# Sequence changes in a minibinder against a CesT family chaperone

The target was a CesT family type III secretion system chaperone from Noviherbaspirillum.

Target sequence: MSRQFKQLIEDFCRLVNMHDAQHLIHSGPFAVDGVVFTITRDWLASPETLLLQGDCGLPQQDPAAVYAALLQRNYTGFQHDGPQFGVSPATGGIVYMERMKVAGASAASLAGTLAFVAEHARHWRCALPMPPRPLPRMEMCCLQIA

Starting binder sequence: SRSEDAYREFVALAYLILATARSILRENDSPDTPRYVIRRDRTPTSTTYHVYDKRSGNTYIFIELR

Backbone model:
């Protein structure tokens, strides 16, 4: 059992005031800005690696065009060891998938990756050509809690 | 499977938070007792919601990053 992975998750939970680090350590799902993530460690990888998966949601419109665009991103991303996209067999949602070395990650860098995925999820569901600038909290959703 | 069904419900709930946060709050105001117990934990850069579902016994974790 890697102490670096557990420490990373505990540090992240401390950063965001999450009170159940064991949930994440055991790959329990959690949501960030409407995207459902899991973090899974690869017990056998050397150096130690985690898999970050983010379910971005169903294609917004014209699924064939969205899938084609994401397959093109996979093609380019593979050549640069970039993240990959798939379709969840459980939900049908578009899934962002990234492997990262535990030793190179921190609570802040993990939070930054989660924020990046959450802010780009709408783009990937719609095959938008350019991700927008970061928006204030809840403006990416048409509904707000007063 | 039951774990697969729970995951699907959680994903659907996460989408609803983006689209219809009032629906979740309205369900929590059910006639006898609230179904969900919600705790909000804030930092300068995030808000984390711990949502306990009394019906299923599950806790769902939602984070809003700033």

All structures and all effects of sequence changes were inferred from computed models of the complex, not measured.

## 1. I17V and D41L

The first candidate changed binder I17, a helix residue with no stable target contact, and binder D41, a strand residue lying against target N17. The modelled interface deteriorated, and the starting sequence remained the working design. No reliable binding geometry emerged. Leucine may have been a poor neighbor for the polar asparagine, but the two changes could not be separated.

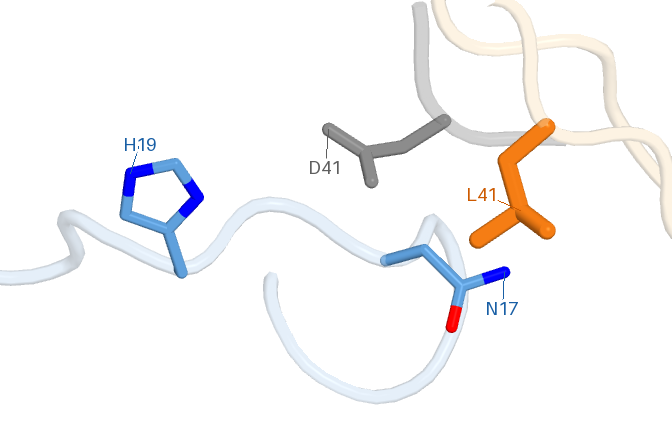
D41L is shown near target N17 and H19, with the old side chain gray, the new one orange and target residues blue. Dashes in these pictures mark polar contacts in a single prediction; the text counts only contacts that most of the models share.

## 2. L65V

Binder L65, on the last strand, packed against target V32, L114 and A115 and made a backbone hydrogen bond to target D33. The calculation disfavored valine and could not place the candidate with confidence. The shorter side chain probably reached this hydrophobic patch less well.

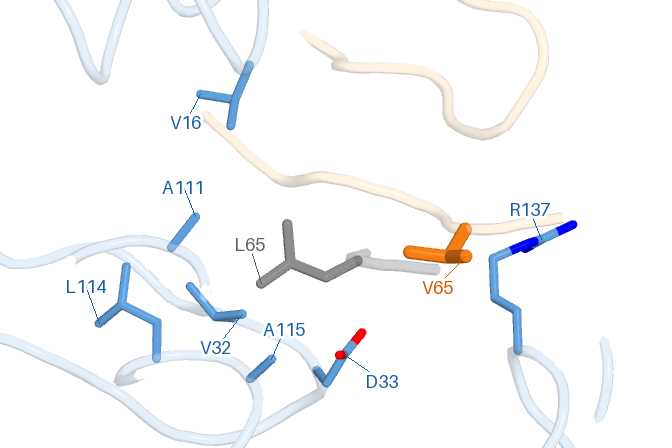
L65V is overlaid on the earlier pose, near target V32, D33, L114 and A115.

## 3. F10H and E64L

F10, on the binder helix, covered target P29, F30, A31 and V36, while binder E64 only grazed target D33. With both replaced, the modelled interface deteriorated sharply, leaving no dependable pose. A polar imidazole may have suited the nonpolar surface less well than phenylalanine, although E64L could also have contributed.

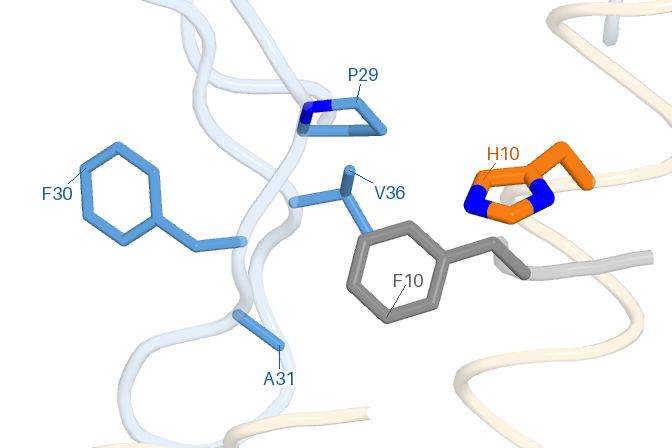
F10H is overlaid on the earlier pose, beside target P29, F30, A31 and V36.

## 4. T20S and E64L

This candidate paired E64L, at the edge of target D33, with a change at binder T20, a helix position without a persistent target contact. It was strongly disfavored, and its placement was uncertain. The original contacts did not explain so large a loss.

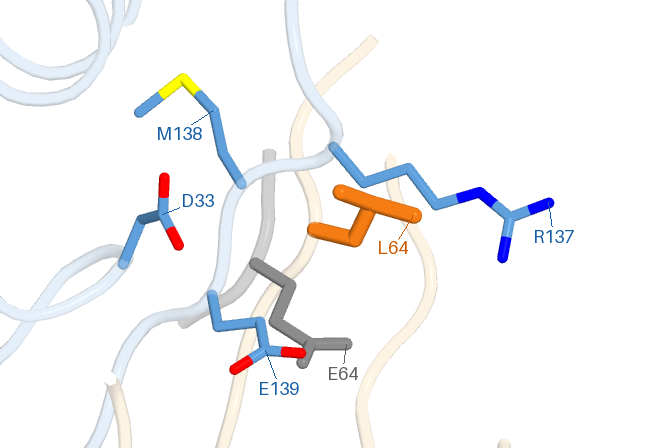
E64L is shown with target D33, R137, M138 and E139.

## 5. R39Q and I61F

Binder R39 packed on and hydrogen-bonded to target H19. Binder I61 touched target M18, H23 and F30, and its backbone paired with target A31. The modelled interface became much poorer, with no well-defined arrangement of the chains. The phenyl ring may have crowded the strand pairing, or glutamine may have failed to reach the histidine.

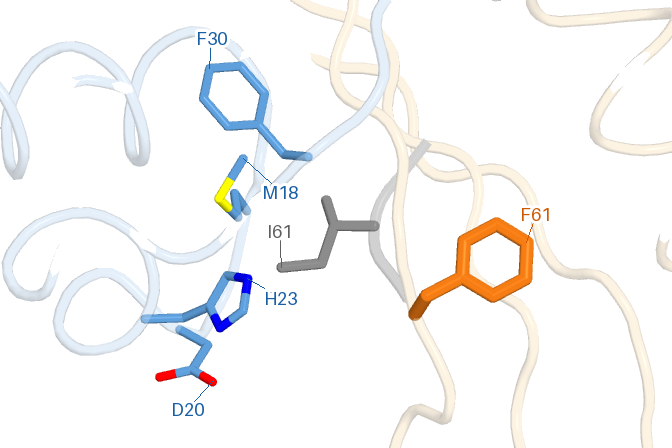
I61F is overlaid on the earlier pose, among target M18, D20, H23 and F30.

## 6. Y7N and R66E

Y7, on the binder helix, rested on target P29, V36 and T91, whereas the binder's terminal R66 had no lasting contact. The calculation disfavored the pair and gave no trustworthy pose. Loss of the broad aromatic surface was a plausible cause, although the charge reversal was not tested separately.

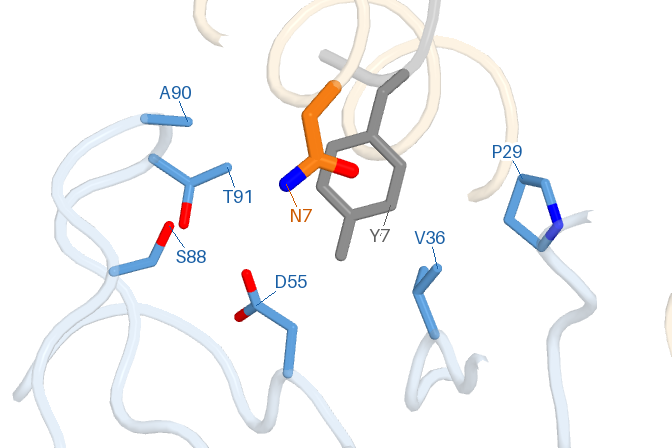
Y7N is shown with target P29, V36, D55 and T91.

## 7. Y49E and I63H

Binder Y49 made no steady contact with the target. Binder I63 sat among target F12, V16, M18, F30 and V32, with backbone hydrogen bonds to target A31 and D33. The modelled interface worsened, and docking became uncertain. Burying histidine in this hydrophobic pocket was probably costly, and Y49E may also have weakened the binder's own sheet.

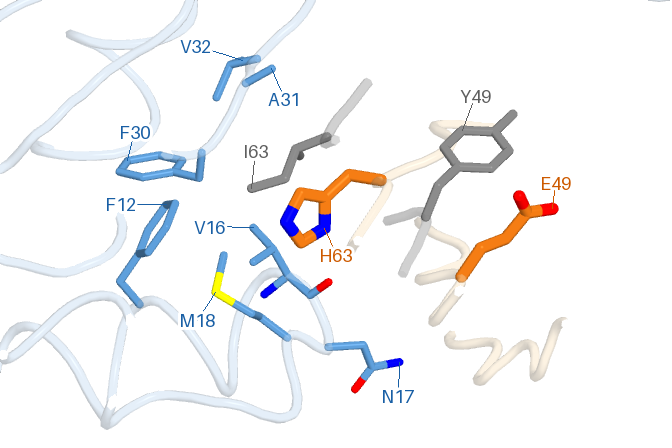
I63H and Y49E are overlaid on the earlier pose, near target F12, V16, M18, F30 and V32.

## 8. F10H and T20L

The binder's F10 ring, which lay over target P29, F30, A31 and V36, was changed together with the noncontacting T20. This candidate was disfavored, and no reliable complex was obtained. The result was consistent with a preference for phenylalanine at position 10 but did not isolate it.

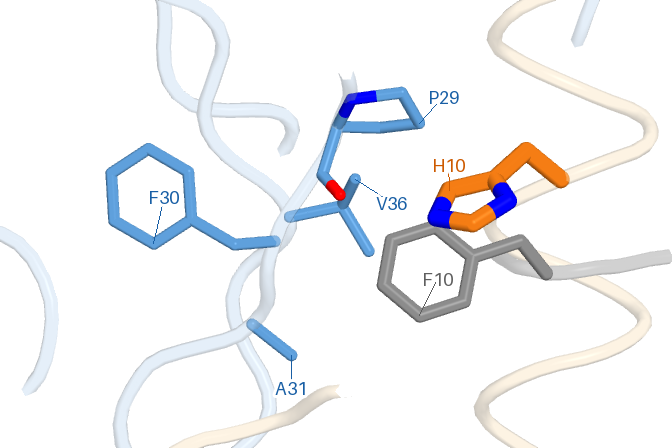
F10H is overlaid on the earlier pose, against target P29, F30, A31 and V36.

## 9. L65G

Glycine removed the binder side chain that touched target V32, L114 and A115. A large deterioration of the modelled interface followed, and the binder had no confident position. The loss exceeded that with valine, suggesting that hydrophobic reach mattered here. Glycine may also have loosened the strand.

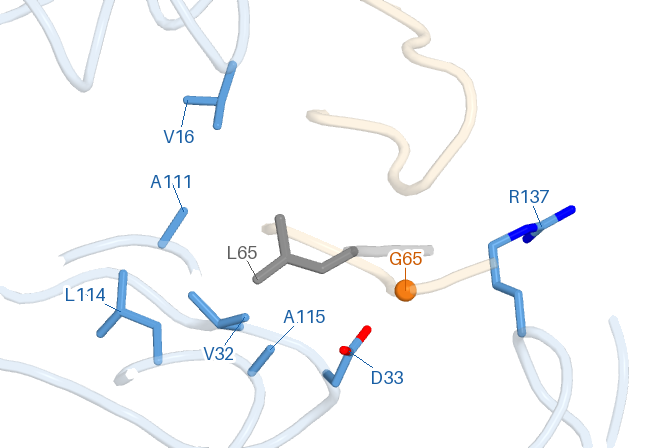
L65G is overlaid on the earlier pose, near target V32, D33, L114 and A115.

## 10. I61L

Binder I61, which contacted target M18, H23 and F30, was exchanged for its isomer. Leucine was disfavored, and the pose was unresolved. Because size and hydrophobicity were preserved, shape was the likely difference: β-branched isoleucine generally suits a strand better and may have supported the pairing with target A31.

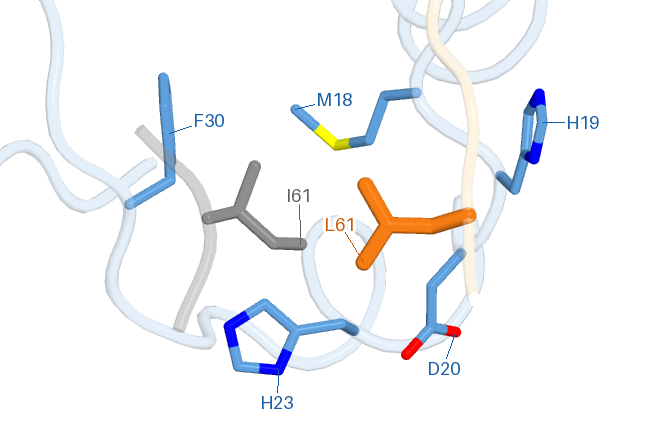
I61L is overlaid on the earlier pose, among target M18, H23 and F30.

## 11. A21N and I63F

A21, on the binder helix, had no consistent target contact, while binder I63 occupied the pocket around target F12, V16 and V32. The modelled interface deteriorated, with no credible docked structure, so the starting sequence was still the working design. Like histidine, phenylalanine may have fitted the pocket poorly, but neither ring was tested alone.

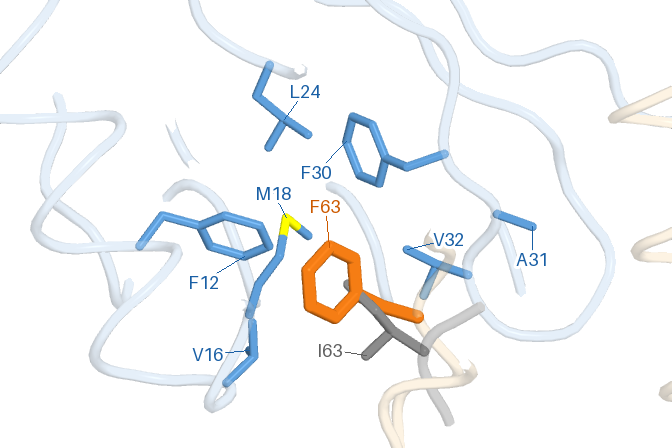
I63F is overlaid on the earlier pose, surrounded by target F12, V16, M18, F30 and V32.

## 12. T43S and S46A

These changes flanked a turn in the binder's sheet, where T43 touched target V16 and N17 and S46 touched target V16. The modelled interface improved, and the candidate became the working design.

Binder S43 hydrogen-bonded to the backbone of target L15, and binder A46 retained the contact with target V16. Binder T45 gained packing on target L15, while binder R39 lost its packing on target H19. The smaller side chains may have let the turn settle against the target helix, though neither change could be credited alone.

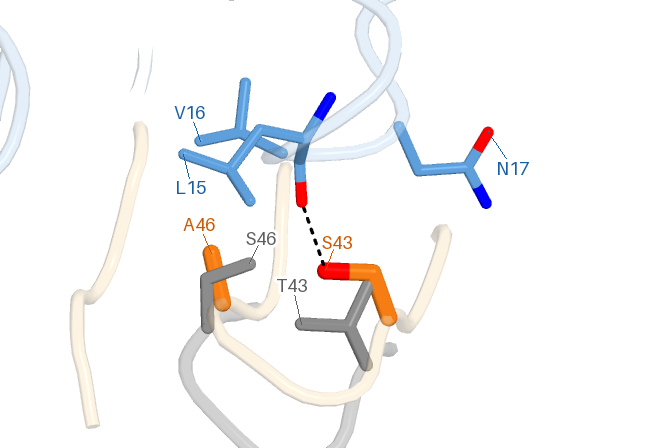
T43S and S46A are shown with target L15, V16 and N17.

## 13. T48V

T48, on the binder's third strand, hydrogen-bonded to the backbone of target V16 and packed on target M18. The calculation strongly favored valine, which was carried into the working design.

Binder V48 packed on both target V16 and M18, and binder E4 gained contact with target A90. The hydrogen bond from binder S43 to target L15 disappeared, as did the packing of binder D41 on target N17 and binder H50 on target M18. Replacing a hydroxyl with a methyl preserved the branched shape, and the better hydrophobic match apparently outweighed the lost hydrogen bonds.

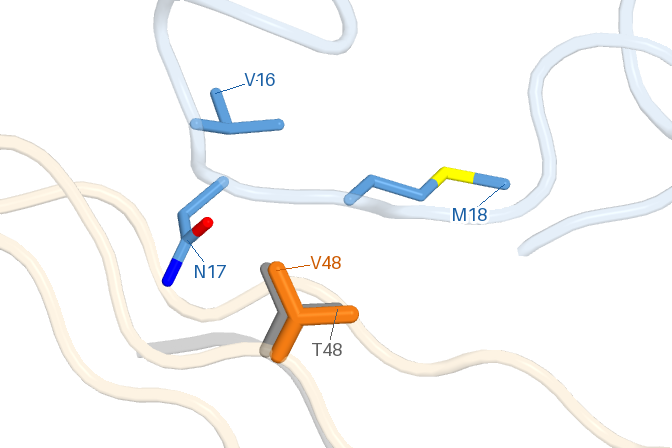
T48V is shown with target V16, N17 and M18.

## 14. Y7R and F10H

Two aromatic residues on the binder helix were changed: Y7, which touched target P29, V36 and T91, and F10, which touched target P29, F30, A31 and V36. The modelled interface deteriorated markedly, and the working design was kept.

Binder R7 traded the tyrosine's packing for a hydrogen bond to target T38, and binder H10 touched only target P29 and V36. Binder I63 and L65 regained contacts with target V32 and D33, respectively, but these apparently could not offset the reduced nonpolar coverage.

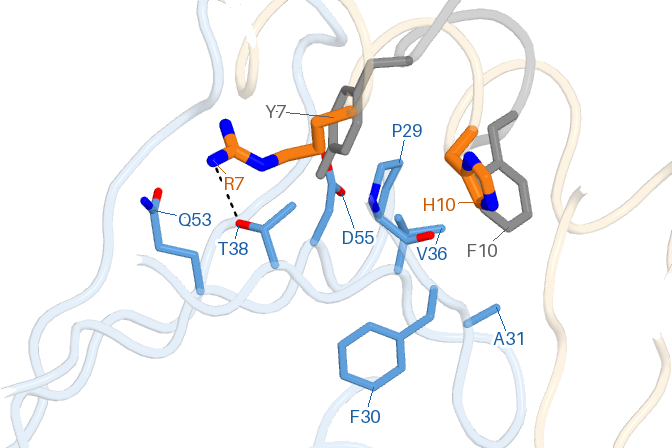
Y7R and F10H are shown with target P29, F30, A31, V36 and T38.

## 15. F10H

Binder F10, spanning target P29, F30, A31 and V36, was next changed alone. Histidine was heavily disfavored and was not retained.

Binder H10 kept only target P29, and binder Y7 shifted from target P29 and V36 to target D55. The contacts of binder I63 and L65 reappeared as in the previous candidate. The phenyl ring therefore seemed both to cover the patch and to help position the neighboring tyrosine.

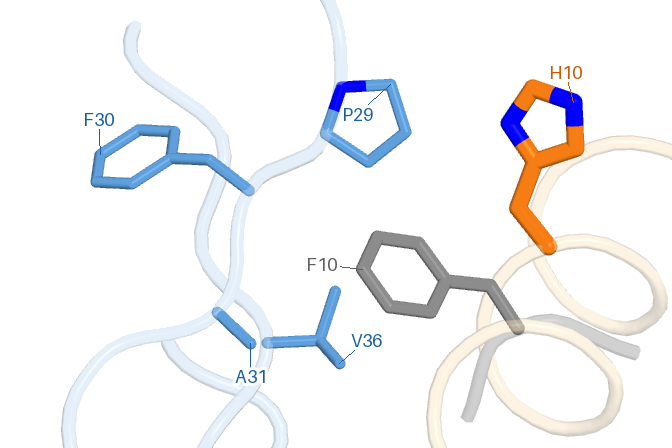
F10H is shown with target P29, F30, A31 and V36.

## 16. S3R and P31V

Neither S3, at the start of the binder helix, nor P31, in the binder's first strand, had a stable target contact. Changing both improved the modelled interface, and this candidate became the working design.

Binder R3 hydrogen-bonded to the backbone of target H26 and S27, while binder V31 stayed clear of the target. Binder I63 regained packing on target V32, and binder L65 its backbone bond to target D33. Arginine's long reach offered a likely explanation, but removing a strand proline may also have helped the fold.

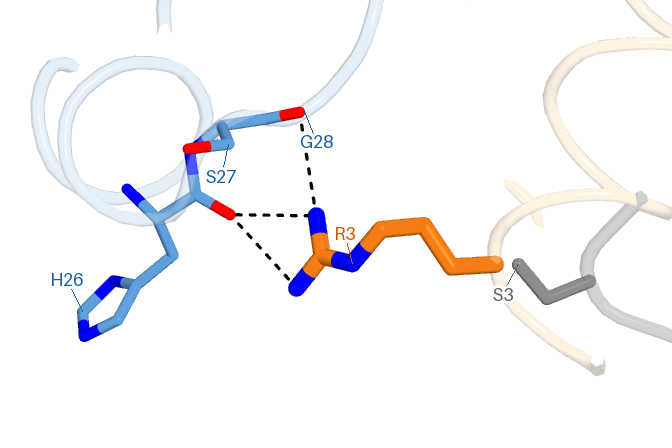
S3R is shown with target H26, S27 and G28.

## 17. F10H

The binder phenylalanine over target P29, F30, A31 and V36 was changed in the background containing R3 and V31. The calculation disfavored histidine, and the working design stood.

Binder H10 touched target P29 and V36 but missed target F30 and A31. New packing of binder R3 on target S27 and binder H50 on target D20 evidently did not make up for the smaller hydrophobic contact.

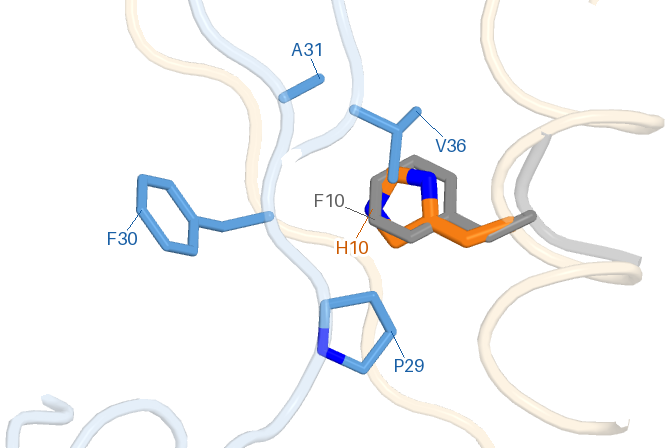
F10H is shown beside target P29, F30, A31 and V36.

## Final design and target preferences

The best design was candidate 16, carrying S3R, P31V, T43S, S46A and T48V. Its interface was confidently predicted and strongly favored over that of the starting design.

Final binder sequence: SRREDAYREFVALAYLILATARSILRENDSVDTPRYVIRRDRSPTATVYHVYDKRSGNTYIFIELR

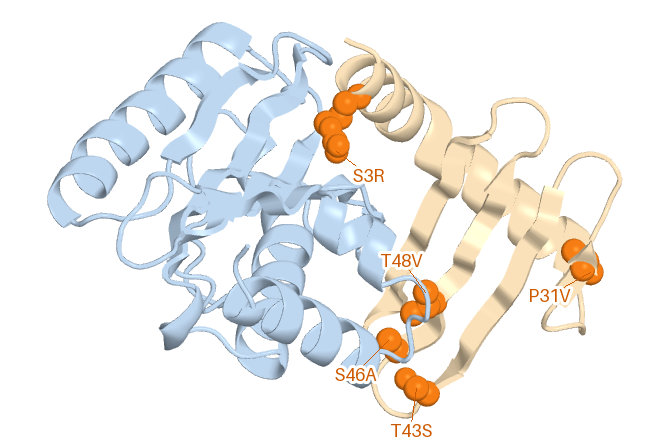
The final complex is shown with the target pale blue, the binder pale orange and the side chains that differ from the start as orange spheres.

The predictions favored a binder strand paired through its backbone with target A31 and D33 and carrying aliphatic side chains. Binder I61 lay against target M18, H23 and F30, I63 filled the pocket at target F12, V16, F30 and V32, and L65 reached target V32 and A115. Leucine at 61 and shorter residues at 65 were disfavored on their own. Rings at 61 or 63 were also disfavored, but were tested only alongside other changes.

On the binder helix, the predictions favored aromatic coverage of target P29 and V36 by F10 and, less certainly, Y7. Histidine at 10 was disfavored in every background. Binder E4, R8 and V11 contacted the region around target A90 and T91 but were never varied.

Near target V16 and M18, the calculation strongly preferred hydrophobic valine to threonine at binder position 48. Small side chains at 43 and 46 were favored as a pair, as were valine at 31 and an arginine at 3 that reached the target backbone. Overall, the predictions favored well-fitting nonpolar side chains at the center of the interface, with polar side chains kept to its rim.